How does a small protein grip a surface that mixes an exposed β-strand, shallow nonpolar patches and a cluster of arginines? It has to pair with the backbone, cover the nonpolar side chains and accommodate the positive charge, all in one pose. That is the problem set by this site on a short-chain dehydrogenase from Mycobacteriaceae.

Target sequence: MQSHANPDQDVVVVLNADAPNGRQIVQILVRNGHRVVVCGKHATDLTRMLHGYDADQVMAIAADTSDPRQLRELCRRATDRFGTVTTIMDTAGRQMPYLRLAS

The starting design is a 91-residue minibinder: MSEEEKFDKMLEEAIKAVRKYAKKLKEEEEEEEEEELEVKIEVEKIGNRLKIVIRASNGKKSELEFIDYPPENKTKEELKEILLDLLEAVL

Predicted starting complex, target first:
């Protein structure tokens, strides 16, 4: 059942979601119908964010997001799981331009 | 011993501990509900990535992917905590 019904704001990657505001951001994004990929170095904080969501709503990827290779690969994994990544943002509220890291 | 072998051993120990814990939880809730909840912990190495999946017989699953395997600076205690969080997500 790959998503064929969510053309806008389908897949959001939240960089360093293990920061203090990560849970609130993920909650807001999921409530708005987005699929969310939480990523960062601290896997224990990432896995806590999975509580209360289905695996089809939130995916956790432990990665060093300051390493461009790992960032590119995590976006590929997110794309393989949920479809094209439409937004990359951090927990400080900064959104990156719509990146095409897979290209 | 390679870093991969050290990590694999720590992960195996953490998995064993969490399986024990999950079994103990089921025994404590034994009398109540419908059927027994079964839990499987699966680990897949895919190139340089590691994927850990916990599946429950209720149809729920949780997973974590590490982009680089082995992840740096992990301890057995951290791996247990990760696995417990993944387990909690399917209970």
């Amino acid at each position: 059942m790959q998503s064929h019904a969510n053309p806008d704001q389908d897949v959001v990657v939240v960089l360093n979601a293990d920061a203090p505001n990560g849970r609130q951001i993920v909650q807001i994004l999921v409530r708005n119908g987005h699929r969310v990929v939480v990523c960062g170095k601290h896997a224990t904080d990432l896995t806590r964010m999975l509580h209360g969501y289905d695996a089809d709503q939130v995916m956790a990827i432990a990665a060093d997001t300051s390493d461009p290779r790992q960032l590119r690969e995590l976006c590929r994994r997110a794309t393989d799981r949920f479809g094209t990544v439409t937004t990359i943002m951090d927990t400080a509220g900064r959104q990156m331009p719509y990146l095409r890291l897979a290209s | 011993m390679s870093e991969e072998e050290k990590f694999d051993k720590m992960l195996e120990e953490a998995i064993k501990a969490v399986r024990k814990y999950a079994k103990k939880l089921k025994e404590e809730e034994e009398e109540e509900e419908e059927e027994e909840l079964e839990v499987k912990i699966e680990v897949e190495k895919i190139g340089n990535r590691l994927k850990i999946v916990i599946r429950a017989s209720n149809g729920k699953k949780s997973e974590l992917e590490f982009i680089d395997y082995p992840p740096e600076n992990k301890t057995k205690e951290e791996l247990k905590e990760i696995l417990l969080d993944l387990l909690e997500a399917v209970l």

Every structure and outcome here comes from computation, with nothing measured at the bench.

The binder's third strand pairs with the target strand at Ala60 and Ala62, while its second helix lies along the target's Ala43 to His51 stretch. Each variant carries substitutions in the binder and is compared with its parent, the best design up to that point.

## Leu64 to Met

Leu64, on the third strand, rests against target Thr47 and Ala60. The Met variant's predicted binding is far weaker than the parent's. No reliable pose emerges, so contacts offer no explanation, though a flexible, unbranched chain may fit this spot poorly.

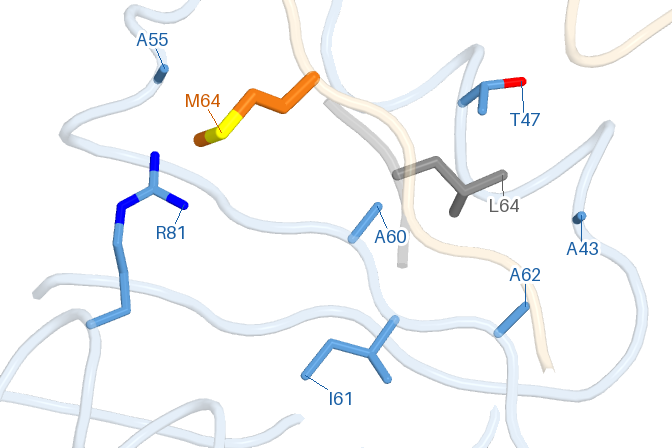
Leu64 to Met overlaid on the parent's pose, with the old side chain in gray, the new one in orange and target residues, including Thr47 and Ala60, in blue. Dashes in these pictures mark polar contacts in a single prediction; the description keeps to bonds found in a majority of the models.

## Glu63 to Asp

Glu63 forms a salt bridge with target Arg81. With Asp, computed affinity sinks far below the parent's. The binder's placement becomes uncertain, which suggests that a negative charge alone is not enough here.

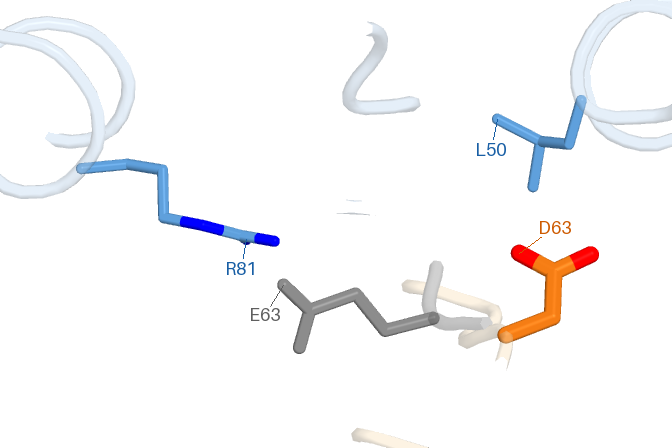
Glu63 to Asp overlaid on the parent's pose, with target Leu50 and Arg81.

## Glu65 to Trp and Ile67 to Trp

Glu65 pairs with the target's backbone, touches its Met59 and forms a salt bridge with its Arg77. Ile67, just past the strand, nestles among target Ile61, Ala63, Gln70, Glu73 and Leu74. Introducing both tryptophans sharply decreases predicted affinity. The complex has no dependable pose. Crowding is plausible, but this variant cannot tell us which ring is responsible.

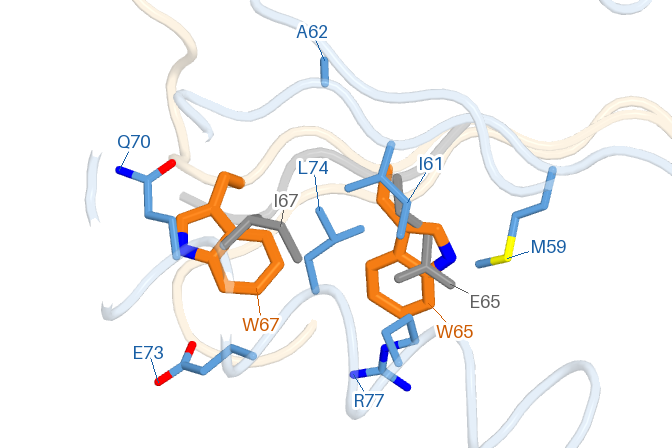
Glu65 to Trp and Ile67 to Trp, with target residues including Met59, Ile61, Leu74 and Arg77.

## Ile67 to Phe and Lys74 to Phe

Ile67 sits between the target's strand and a helix, while the binder's loop residue Lys74 only grazes target Lys41. Two phenylalanines in their place are expected to lower affinity. Phe67 keeps the old neighbors and adds target Arg77, and Phe74 reaches target Ala43. However, binder Glu65 and Asp68 stop packing against target Met59 and Gln70, so the added bulk may disturb the surrounding fit.

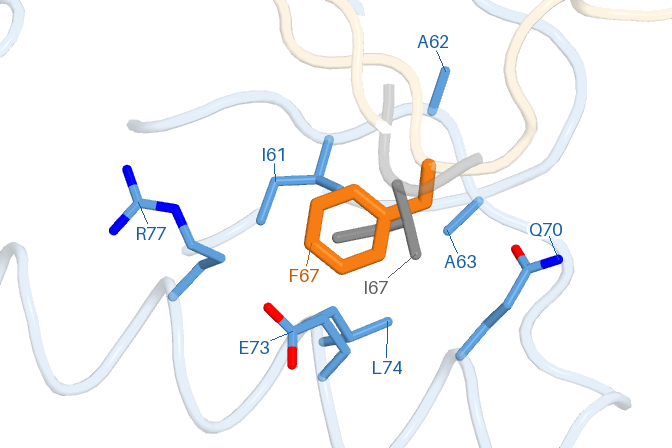
Ile67 to Phe, with target residues including Ile61, Gln70, Leu74 and Arg77.

## Glu63 to Tyr

An aromatic ring replaces the glutamate that pairs with target Arg81. The modelled effect on binding is strongly unfavorable. There is no trustworthy pose to inspect, but tyrosine may give up the salt bridge without fitting well enough to compensate.

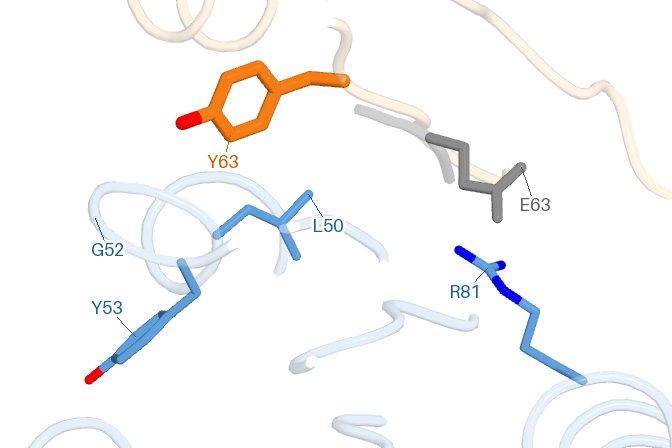
Glu63 to Tyr overlaid on the parent's pose, with target Leu50, Gly52, Tyr53 and Arg81.

## Glu63 to Asn

The same partner of target Arg81 becomes a shorter, neutral amide. Predicted binding is much weaker than the parent's, and the pose is again unresolved. Asn and Asp are both relatively poor strand formers, which could matter in a strand that pairs with the target.

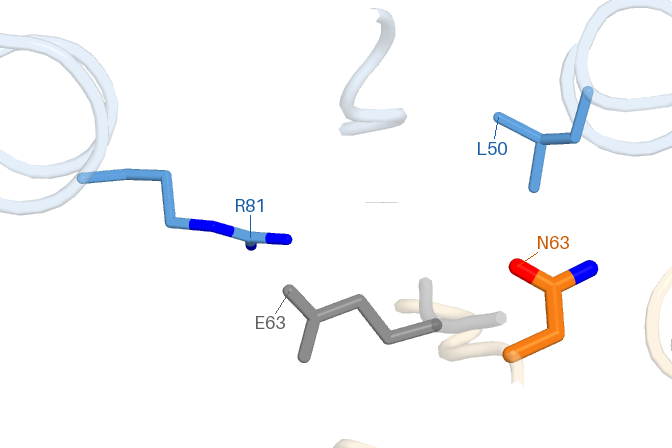
Glu63 to Asn overlaid on the parent's pose, with target Leu50 and Arg81.

## Ile67 to Tyr

Ile67, tucked against target Ile61 and Leu74, now changes alone. Computed affinity falls far below the parent's. Tyr67 keeps those contacts and adds a hydrogen bond to the backbone of target Glu73, yet packing against target Met59 and Gln70 is lost, as in the Phe variant. This niche seems better suited to a compact aliphatic group than to a ring.

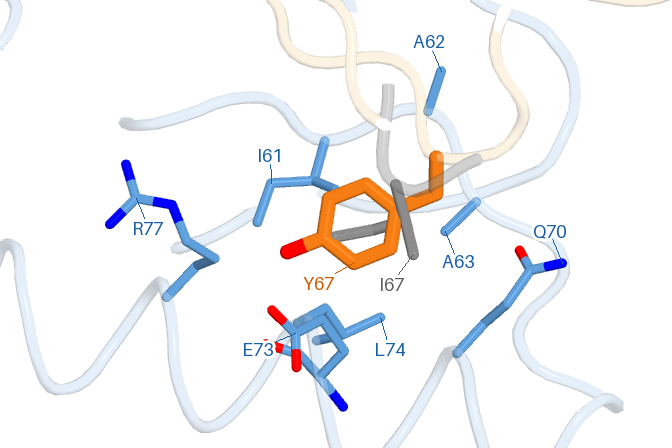
Ile67 to Tyr, with target residues including Ile61, Gln70, Glu73 and Leu74.

## Ser62 to Ala

Binder Ser62 lies on the third strand and makes no consistent contact with the target. Introducing Ala increases predicted affinity, and this variant becomes the parent.

The alanine makes no consistent contact either, and some packing against target Met59, Arg48 and Leu50 disappears, so the contacts do not explain the gain. Removing the hydroxyl may suit the binder's own fold.

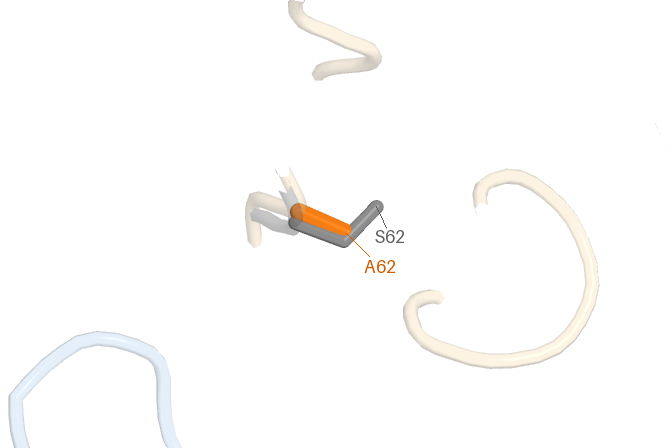
Ser62 to Ala, with no target residue close enough to draw.

## Lys23 to Glu and Asp85 to Asn

Lys23, on the first helix, has no regular target partner. Asp85, on the second, touches and hydrogen-bonds to target Thr47 and His51. Together the substitutions are expected to raise affinity, and both are carried forward.

Asn85 keeps both hydrogen bonds and adds one to the backbone of target Thr44, although it no longer packs against target His51. An amide can donate a hydrogen bond where a carboxylate cannot, which may help. The charge reversal at position 23 could also contribute, and the two effects cannot be separated.

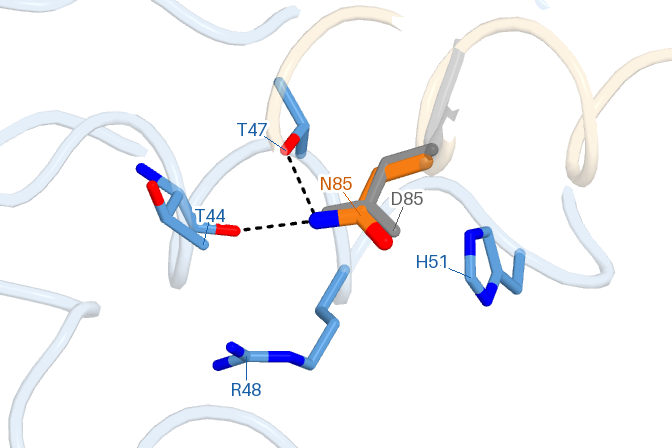
Asp85 to Asn, with target Thr44, Thr47, Arg48 and His51.

## Glu63 to Ile

In the new parent, Glu63 still pairs with target Arg81. The computed effect of Ile is roughly neutral, and the parent stays. Ile63 lies against target Ala55, Met59 and Arg81 and makes a backbone hydrogen bond with target Ala60. Binder Lys61 gains hydrogen bonds too, while Glu65 loses its salt bridge. Packing and pairing by a strand-friendly residue may offset the lost charge pairs.

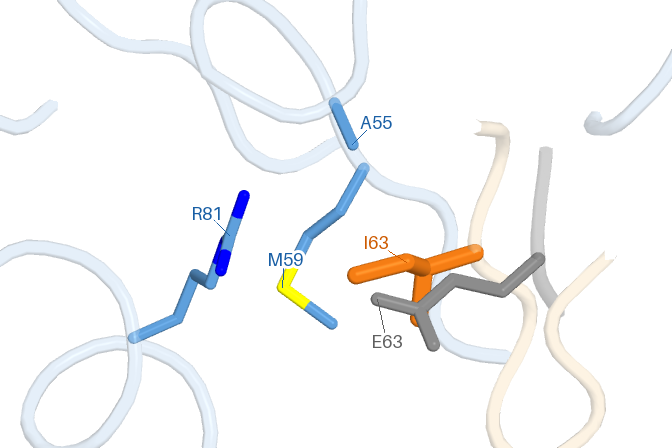
Glu63 to Ile, with target Ala55, Met59 and Arg81.

## Ile41 to Val

Binder Ile41, on the first strand, has no lasting target contact. The Val variant's predicted binding is on par with the parent's, and it is not kept. Valine also stays out of the interface, so the missing methyl group probably matters little.

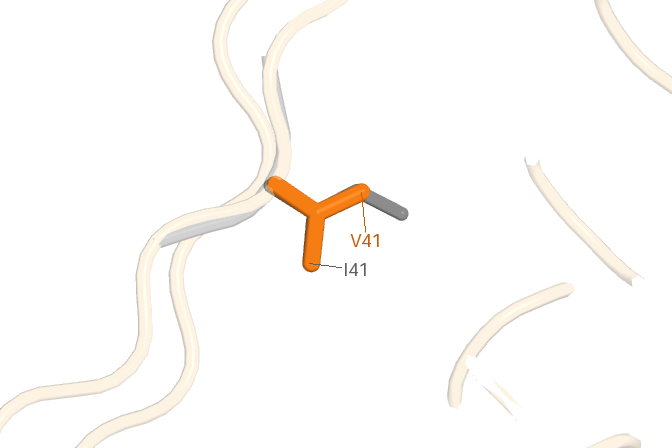
Ile41 to Val, with no target residue close enough to draw.

## Ile82 to Val

Ile82, on the second helix, covers target Ala43 and Thr44. With Val, modelled affinity stays about level, and the parent is retained. The smaller side chain reaches both residues, which appears sufficient for this patch.

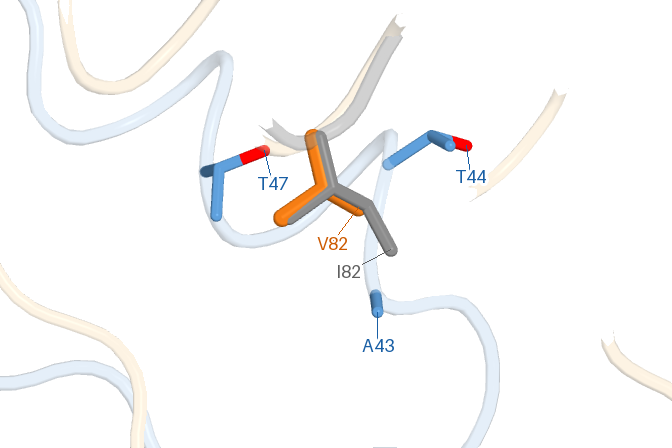
Ile82 to Val, with target Ala43, Thr44 and Thr47.

## Leu64 to Val

Leu64 contacts target Thr47 and Ala60. Introducing Val leaves predicted affinity essentially unchanged, so Leu stays. Valine holds both contacts, suggesting that a shorter branched chain can do the same job.

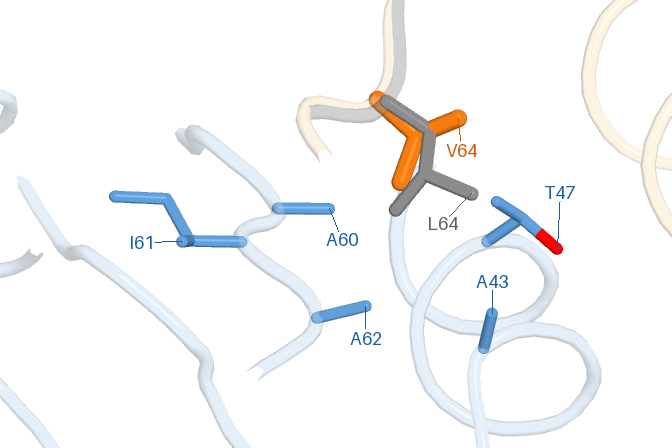
Leu64 to Val, with target residues including Thr47 and Ala60.

## Glu63 to Ile and Pro71 to Glu

The partner of target Arg81 again becomes Ile, now alongside a change at Pro71, a binder loop residue with no stable target contact. The pair is expected to lower affinity greatly, and it yields no convincing pose. Because Ile63 alone is tolerated in this parent, suspicion falls on Glu71 or on the combination. Proline's rigidity may help shape the loop after the pairing strand.

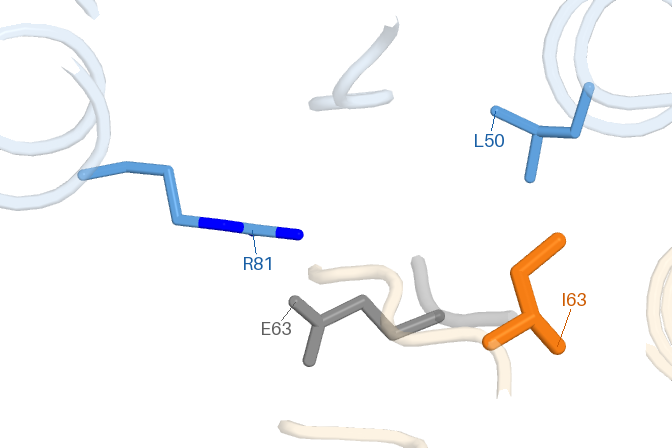
Glu63 to Ile overlaid on the parent's pose, with target Leu50 and Arg81.

## Leu64 to Ala

The leucine over target Thr47 and Ala60 is cut back to a methyl group. The predicted effect on binding is unfavorable. Ala64 hardly reaches either residue, and binder Leu86 also loses contact with target Thr47. Alanine is probably too small to fill the space.

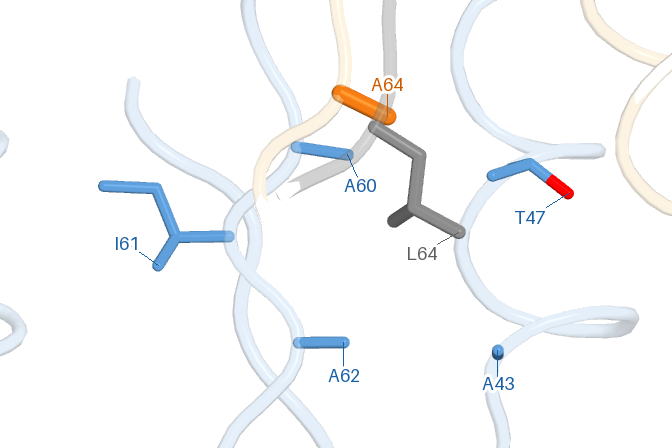
Leu64 to Ala, with target residues including Thr47 and Ala60.

## Glu65 to Trp

Glu65 makes backbone hydrogen bonds with target Ala60 and Ala62 and a salt bridge with target Arg77. The Trp variant's computed binding is comparable to the parent's, and it is not adopted. The backbone bonds survive and the ring lies against target Ile61 and Arg77, perhaps making up for lost polar contacts here and at binder Asp68. This points toward Trp67 as the trouble in the double tryptophan variant, though the parents differ.

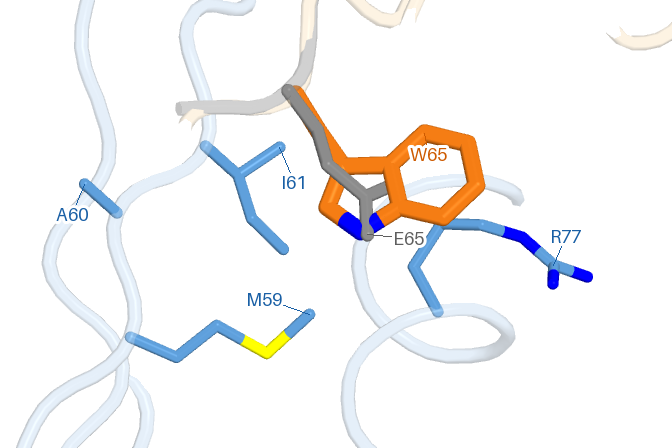
Glu65 to Trp, with target Met59, Ala60, Ile61 and Arg77.

## Lys61 to Glu and Glu72 to Phe

Binder Lys61 touches target Ala55 and sits near the like charge of target Arg81, while Glu72, in a binder loop, has no persistent partner. Predicted affinity stays about level, and neither substitution is kept. Glu61 only brushes target Ala55, and Phe72 finds no regular contact. Any relief of repulsion may be cancelled by lost packing.

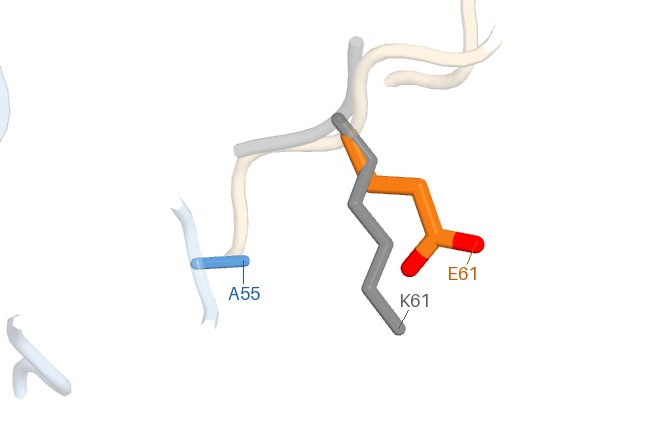
Lys61 to Glu, with target Ala55.

## What this target wants

The best design overall carries Lys23 to Glu, Ser62 to Ala and Asp85 to Asn. It has a confidently modelled interface and is predicted to bind better than the start.

Final sequence: MSEEEKFDKMLEEAIKAVRKYAEKLKEEEEEEEEEELEVKIEVEKIGNRLKIVIRASNGKKAELEFIDYPPENKTKEELKEILLNLLEAVL

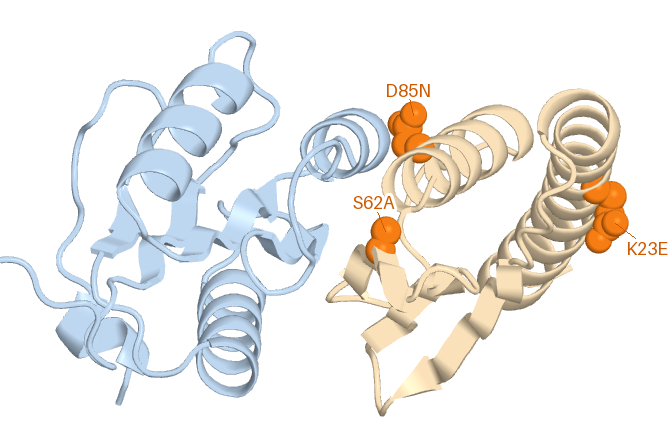
The final complex, with the target in pale blue, the binder in pale orange and the side chains that differ from the start as orange spheres.

The predictions favor a binder whose backbone at positions 65 and 67 pairs with target Ala60 and Ala62, supported by branched aliphatic side chains: Leu or Val at 64 and Ile at 67. Facing the target's arginines, glutamates at 63 and 65 serve well, but Ile63 or Trp65 can individually trade a salt bridge for packing.

On the binder's second helix, the models accept Ile or Val at 82, and Asn85 hydrogen-bonds to target Thr44, Thr47 and His51, although its predicted benefit is seen only together with Glu23. Positions without direct contacts matter too, with Ala preferred to Ser at 62 and Pro71 probably worth keeping.

The predictions argue against aromatic rings at 67, Met or Ala at 64, and Asp, Asn or Tyr at 63. On this surface, they favor side chains that fit the strand and its neighboring niches over those that merely add contacts.